The target is an EF-1-gamma C-terminal domain-containing protein from Entamoeba.

Target sequence: MTEQEKVATETAEAEAPKVEFNLESWKRLYCNSEITESIPWFFEHFDSEHFTIWFSKYNTPVEMPQRFMVNNLVGGTIQRLDSLSRNGFGSILIFGEQSPYEIEALWVFTGHELPKEFTDCADTECYDTRKMDLNNEADKVIIKEFLAWEGDFGGRKNPDGRLFK

Starting nanobody, numbered sequentially along the chain: QVQLVESGGALVQPGGSLRLSCAASGFTVKSSSTRWYRQAPGKEREWVAGIGGLGGRKSYEDSVEGRFTISRDDARNTVYLQMNSLKPEDTAVYYCAARFLRRSGYLNPYWGQGTQVTVSS

Every structure and binding outcome here is computed, and none has been measured.

## Positions 101 and 108

Do L101→I and N108→Y strengthen the binder's hold? No, predicted binding stays roughly where it was. In the binder's CDR3 loop, isoleucine keeps leucine's contact with target W149 and adds Y30 and L163, without evident benefit. Neither residue at 108 steadily touches the target. The starting design remains the incumbent, our best so far.

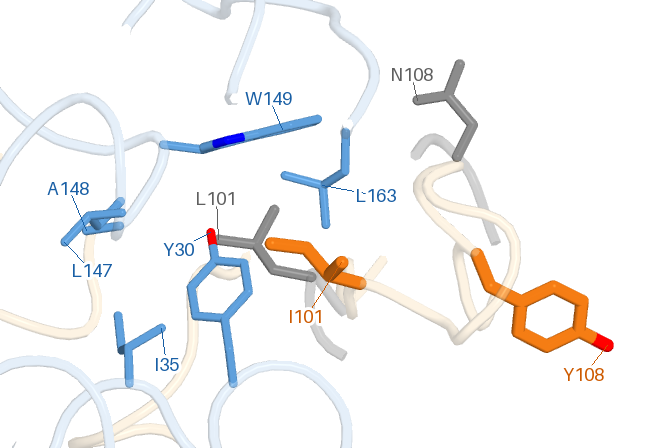
L101→I and N108→Y near target Y30, W149 and L163, with old side chains gray, new ones orange and target residues blue. The close-ups each come from a single predicted structure, whose polar contacts are dashed; the description keeps to bonds found in a majority of the models.

## Positions 53 and 107

Do G53→A and L107→D leave binding better or worse? Far better, by prediction, and this mutant becomes the incumbent. In CDR2, alanine keeps the backbone hydrogen bond to target E150 and adds a nonpolar contact with I35. Position 107 trades contact with target W149 for a seemingly awkward spot near negatively charged D160. Neither substitution can be credited alone.

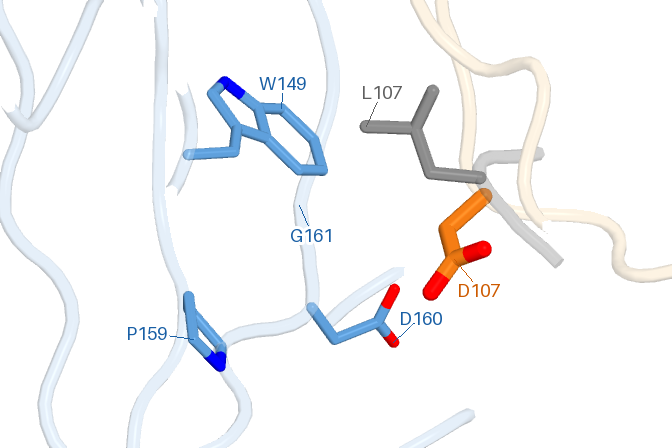
L107→D beside target W149 and D160.

## Positions 99 and 102

Is binding better after R99→W and R102→V? It is predicted to be worse. Tryptophan still lies against target W149 but loses arginine's hydrogen bond to the P159 backbone. Valine meets target C31 and N32 in place of Y30 and I35. Either lost arginine could account for the drop.

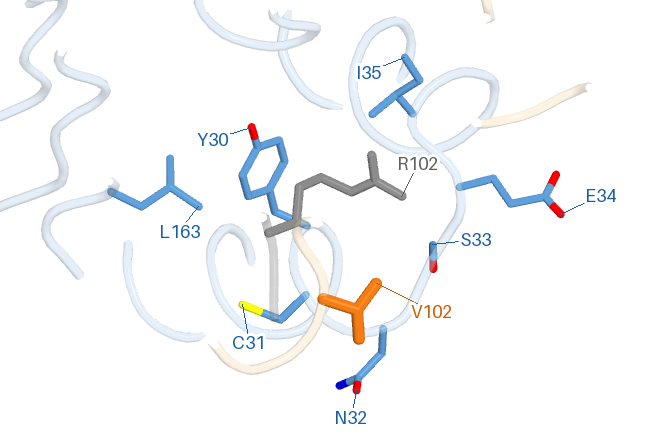
R102→V near target Y30, C31, N32 and I35.

## Positions 52 and 102

Do G52→S and R102→Y tighten the grip? No, modelled binding weakens. Serine presses against target E150, which glycine only grazes, while tyrosine leaves target Y30 and I35 for C31 through E34. CDR3 also loses hydrogen bonds to target P159 and L163, which may outweigh the new contacts.

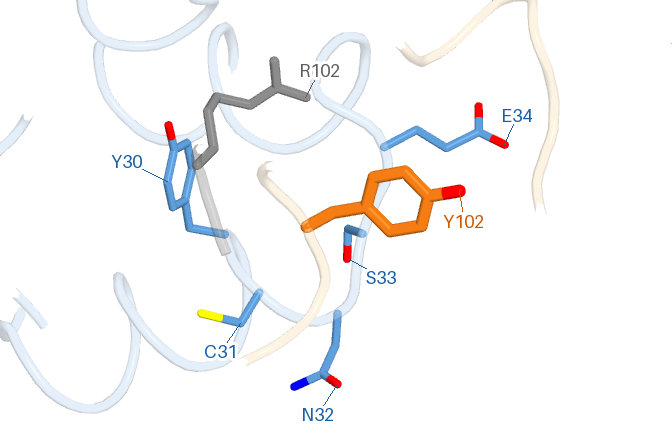
R102→Y by target Y30 through E34, with the old binder laid onto the new pose.

## Positions 31 and 102

Better or worse with S31→E and R102→V? Far worse, the prediction says. In CDR1, glutamate replaces a neutral serine against target E34, probably creating repulsion. Valine keeps target I35 but loses Y30, and binder G105 loses its backbone bond to target L163.

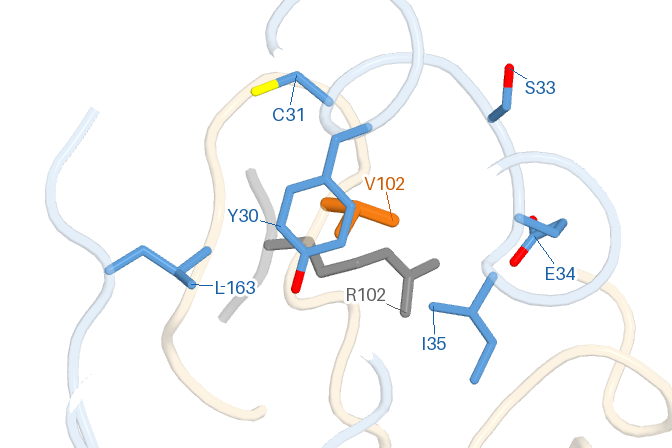
R102→V near target Y30, E34 and I35.

## Positions 54 and 107

Does binding improve after L54→Y and D107→R, or not? It is predicted to be far worse. Arginine turns a like-charge pairing with target D160 into a salt bridge. However, leucine fits against target I35, T36 and E150, whereas tyrosine only skims the surface and loses the backbone bond to E150. That loss may dominate.

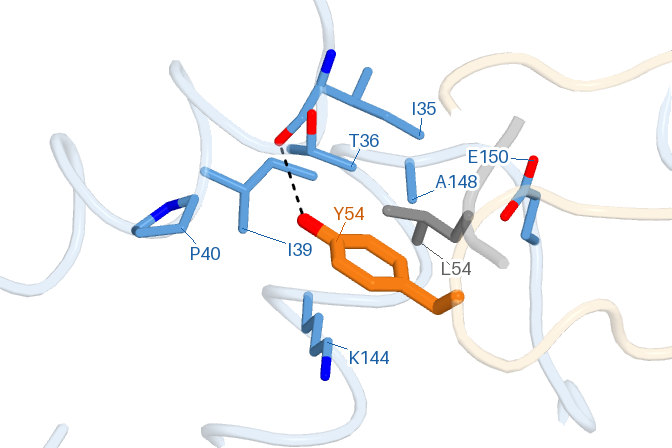
L54→Y among target I35, T36, K144 and E150.

## Positions 52 and 57

Do G52→K and R57→K strengthen the hold? No, predicted binding is much weaker. The mutant cannot be placed reliably, so its contacts are unknown. In the incumbent, G52 sits close to target E150, perhaps leaving little room for lysine, and R57 bonds with target G151 and D152.

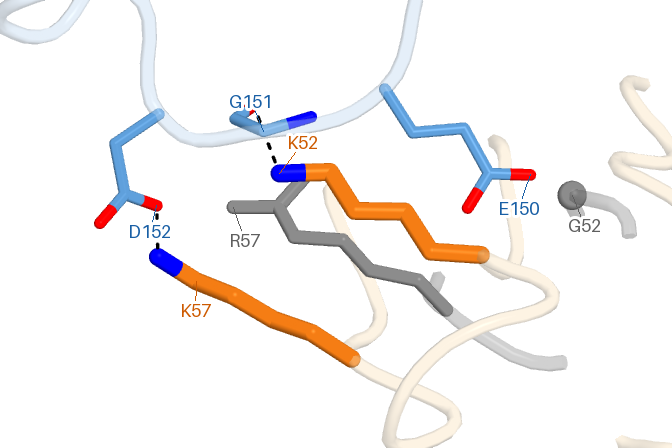
R57→K and G52→K with target E150, G151 and D152.

## Positions 52 and 102 again

Do G52→A and R102→Q help or hurt? They hurt predicted binding. Alanine makes fuller contact with target E150 than glycine does. Glutamine exchanges target Y30 and I35 for C31 and a hydrogen bond to the S33 backbone. Arginine's long side chain may reach the nonpolar patch better.

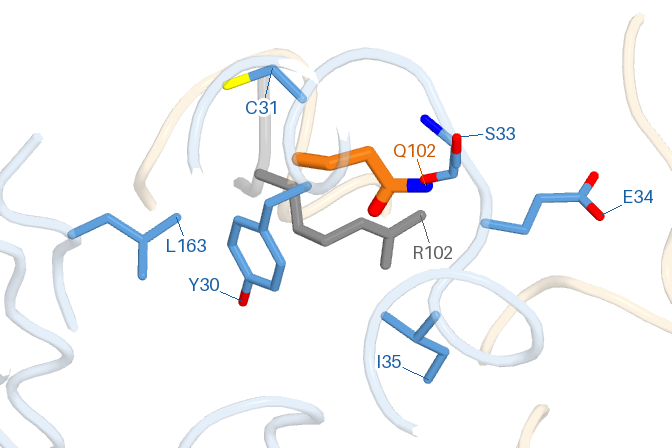
R102→Q near target Y30, C31, S33 and I35.

## Positions 35 and 101

Is binding better after R35→Q and L101→V? Yes, it is predicted to be better, and both enter the incumbent. Glutamine, like arginine before it, only brushes target N158. The smaller valine keeps target W149 but loses L163, while the backbone of binder R102 gains a hydrogen bond to target K165. CDR3 may settle more comfortably, though the substitutions' effects are not separated.

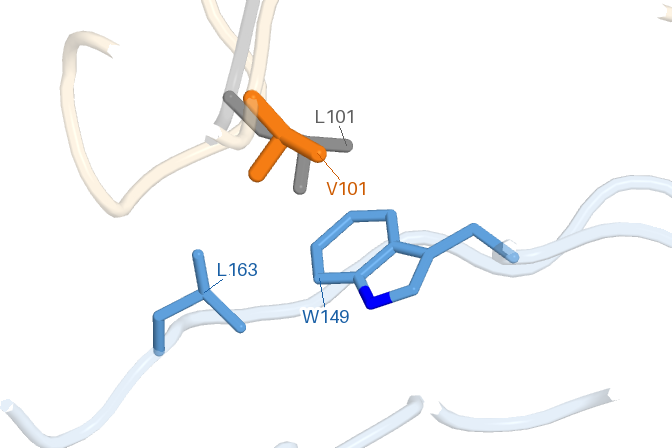
L101→V beside target W149 and L163.

## Positions 53 and 99

Do A53→G and R99→V make the binder hold tighter? No, computed binding is far weaker, and the binder sits differently. Position 53 loses target I35 and E150, merely grazing D128. Valine has no lasting contact where arginine engages target W149 and P159. Two anchors seem to go at once.

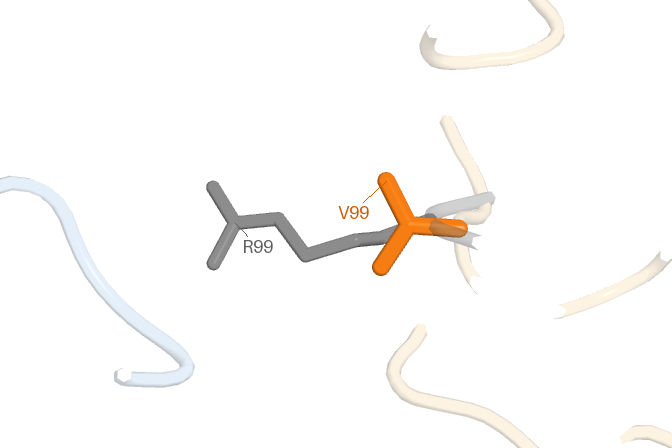
R99→V with the old binder laid onto the new pose and no target residue close enough to draw.

## Positions 33 and 35

Do S33→T and Q35→R leave binding better or worse than the incumbent's? Better, as modelled, so both carry forward. Two faint CDR1 contacts become hydrogen bonds: threonine to target E150, and the restored arginine to target N158. Both are good donors for these polar partners. Binder V101 also reaches target L163.

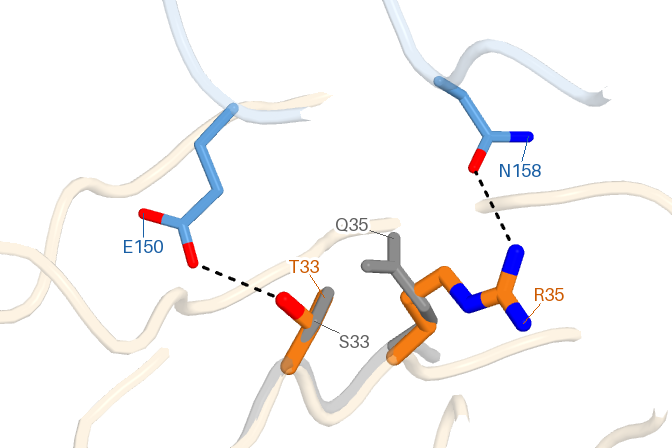
Q35→R and S33→T with target N158 and E150.

## Positions 53 and 106

Is binding better after A53→L and Y106→Q, or not? It is expected to be far worse. Leucine retains alanine's contacts with target I35 and E150, but its bulk may disturb binder T33, which loses its hydrogen bond. Glutamine gives up tyrosine's contact with target R162.

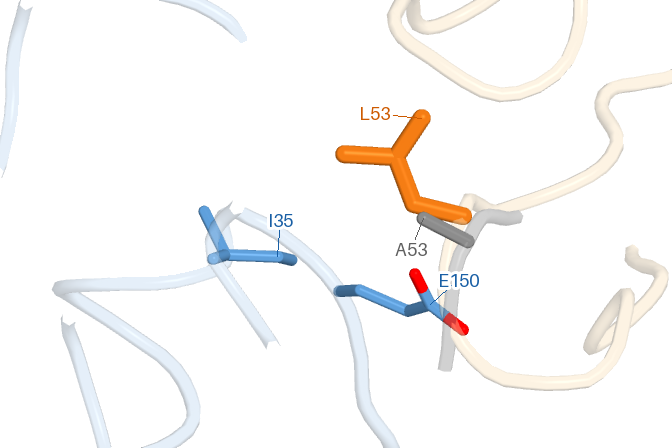
A53→L beside target I35 and E150.

## Positions 33 and 57

Do T33→K and R57→K strengthen binding? No, predicted binding falls sharply. Binder K33 touches target W149 and E150, but hydrogen-bonds to the W149 backbone instead of E150. Binder K57 stays against target G151 yet loses the D152 salt bridge, suggesting that positive charge alone is not enough.

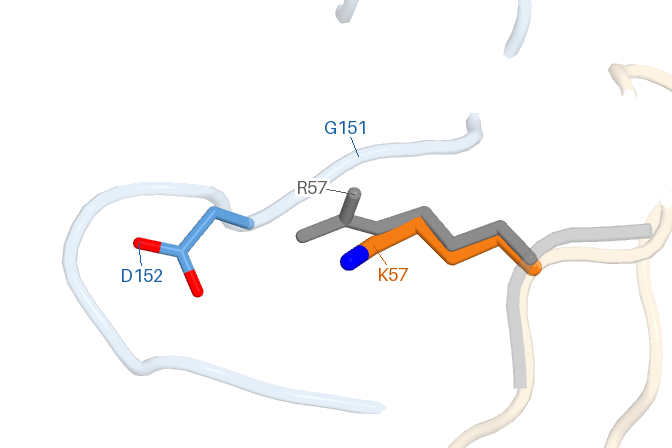
R57→K beside target G151 and D152.

## Positions 99 and 106

Better or worse with R99→M and Y106→H? Far worse, by prediction. Histidine preserves tyrosine's contact with target R162. Methionine, whose side chain cannot donate a hydrogen bond, loses target P159 and W149 and only brushes D160, a plausible source of the decline.

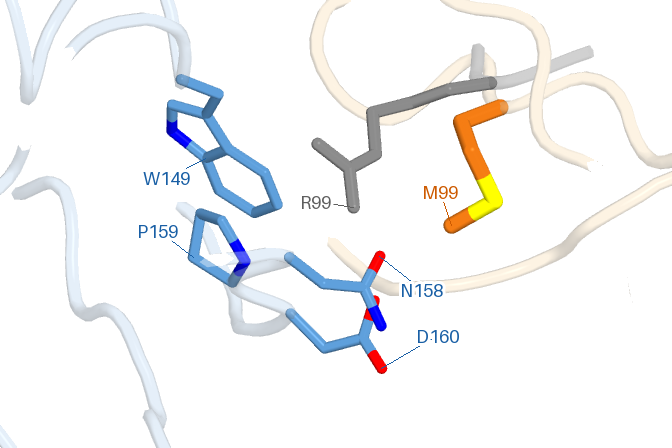
R99→M near target W149, P159 and D160.

## Positions 54 and 101

Does binding improve after L54→F and V101→Y? No, modelled binding is far worse. Phenylalanine keeps the backbone bond to target E150 and extends to I39, K144 and A148. Tyrosine, though, leaves target W149 and L163, and binder R99 and R102 lose hydrogen bonds. The ring at 101 may be too large.

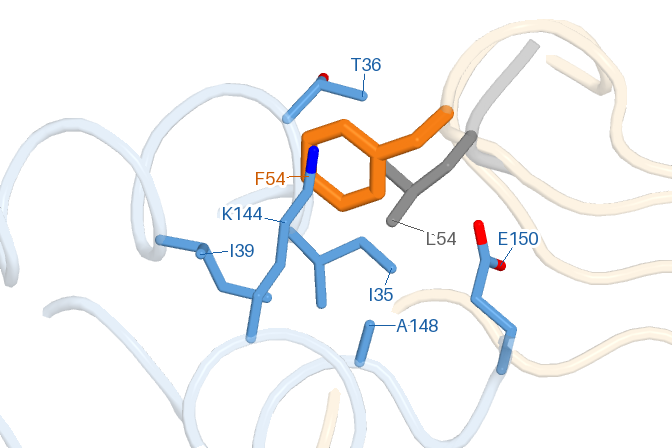
L54→F among target I35, T36, I39, K144 and A148.

## Positions 54 and 105

Do L54→R and G105→V strengthen the grip? No, predicted binding is much weaker, with no trustworthy placement to inspect. Arginine would bring charge to leucine's partly nonpolar site at target I35 and T36. Valine might strain the backbone that glycine bonds to target L163.

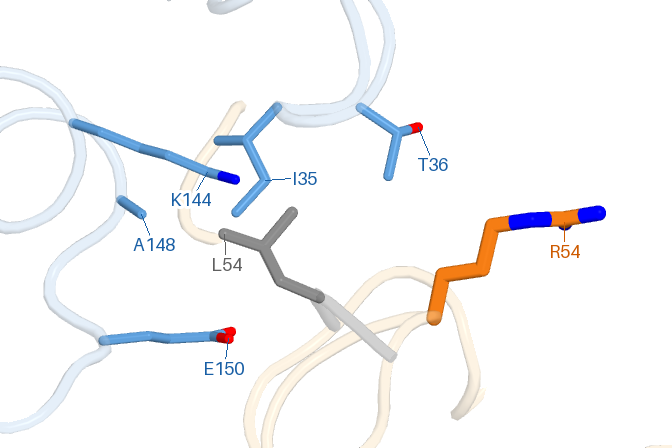
L54→R near target I35, T36 and E150, with the mutant laid onto the earlier design's pose.

## What the predictions favor

The best design carries S33→T, G53→A, L101→V and L107→D. It has a confidently modelled interface and is predicted to bind far better than the start.

Final sequence: QVQLVESGGALVQPGGSLRLSCAASGFTVKSSTTRWYRQAPGKEREWVAGIGALGGRKSYEDSVEGRFTISRDDARNTVYLQMNSLKPEDTAVYYCAARFVRRSGYDNPYWGQGTQVTVSS

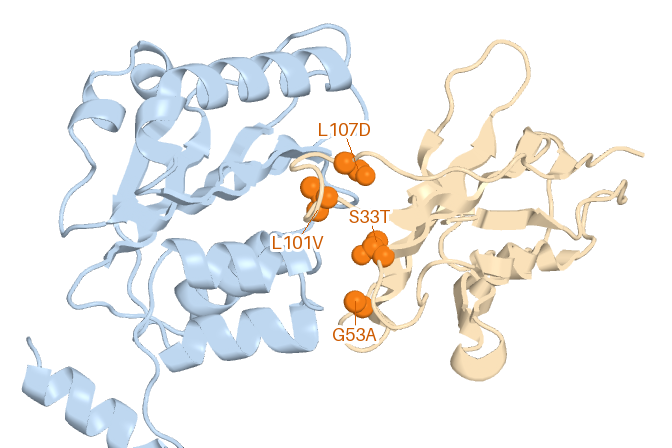
The final complex, with the target pale blue, the binder pale orange and side chains that differ from the start as orange spheres.

In CDR1, the predictions favor hydrogen-bond donors T33 and R35 for target E150 and N158. In CDR2, they favor glycine at 52, small A53 and aliphatic L54 against target I35, and R57 paired with target D152. Framework W47, Y60, D62 and E65 engage target K157, though none is varied.

In CDR3, they favor R99 and compact V101 against target W149, R102 across target Y30 and I35, G105 bonded to target L163, and aromatic Y106 against target R162.

Because substitutions come in pairs, these preferences are inferences. They argue against an acid at binder position 31, added bulk at 52, 53, 54 or 101, and replacing the arginines at 57, 99 and 102.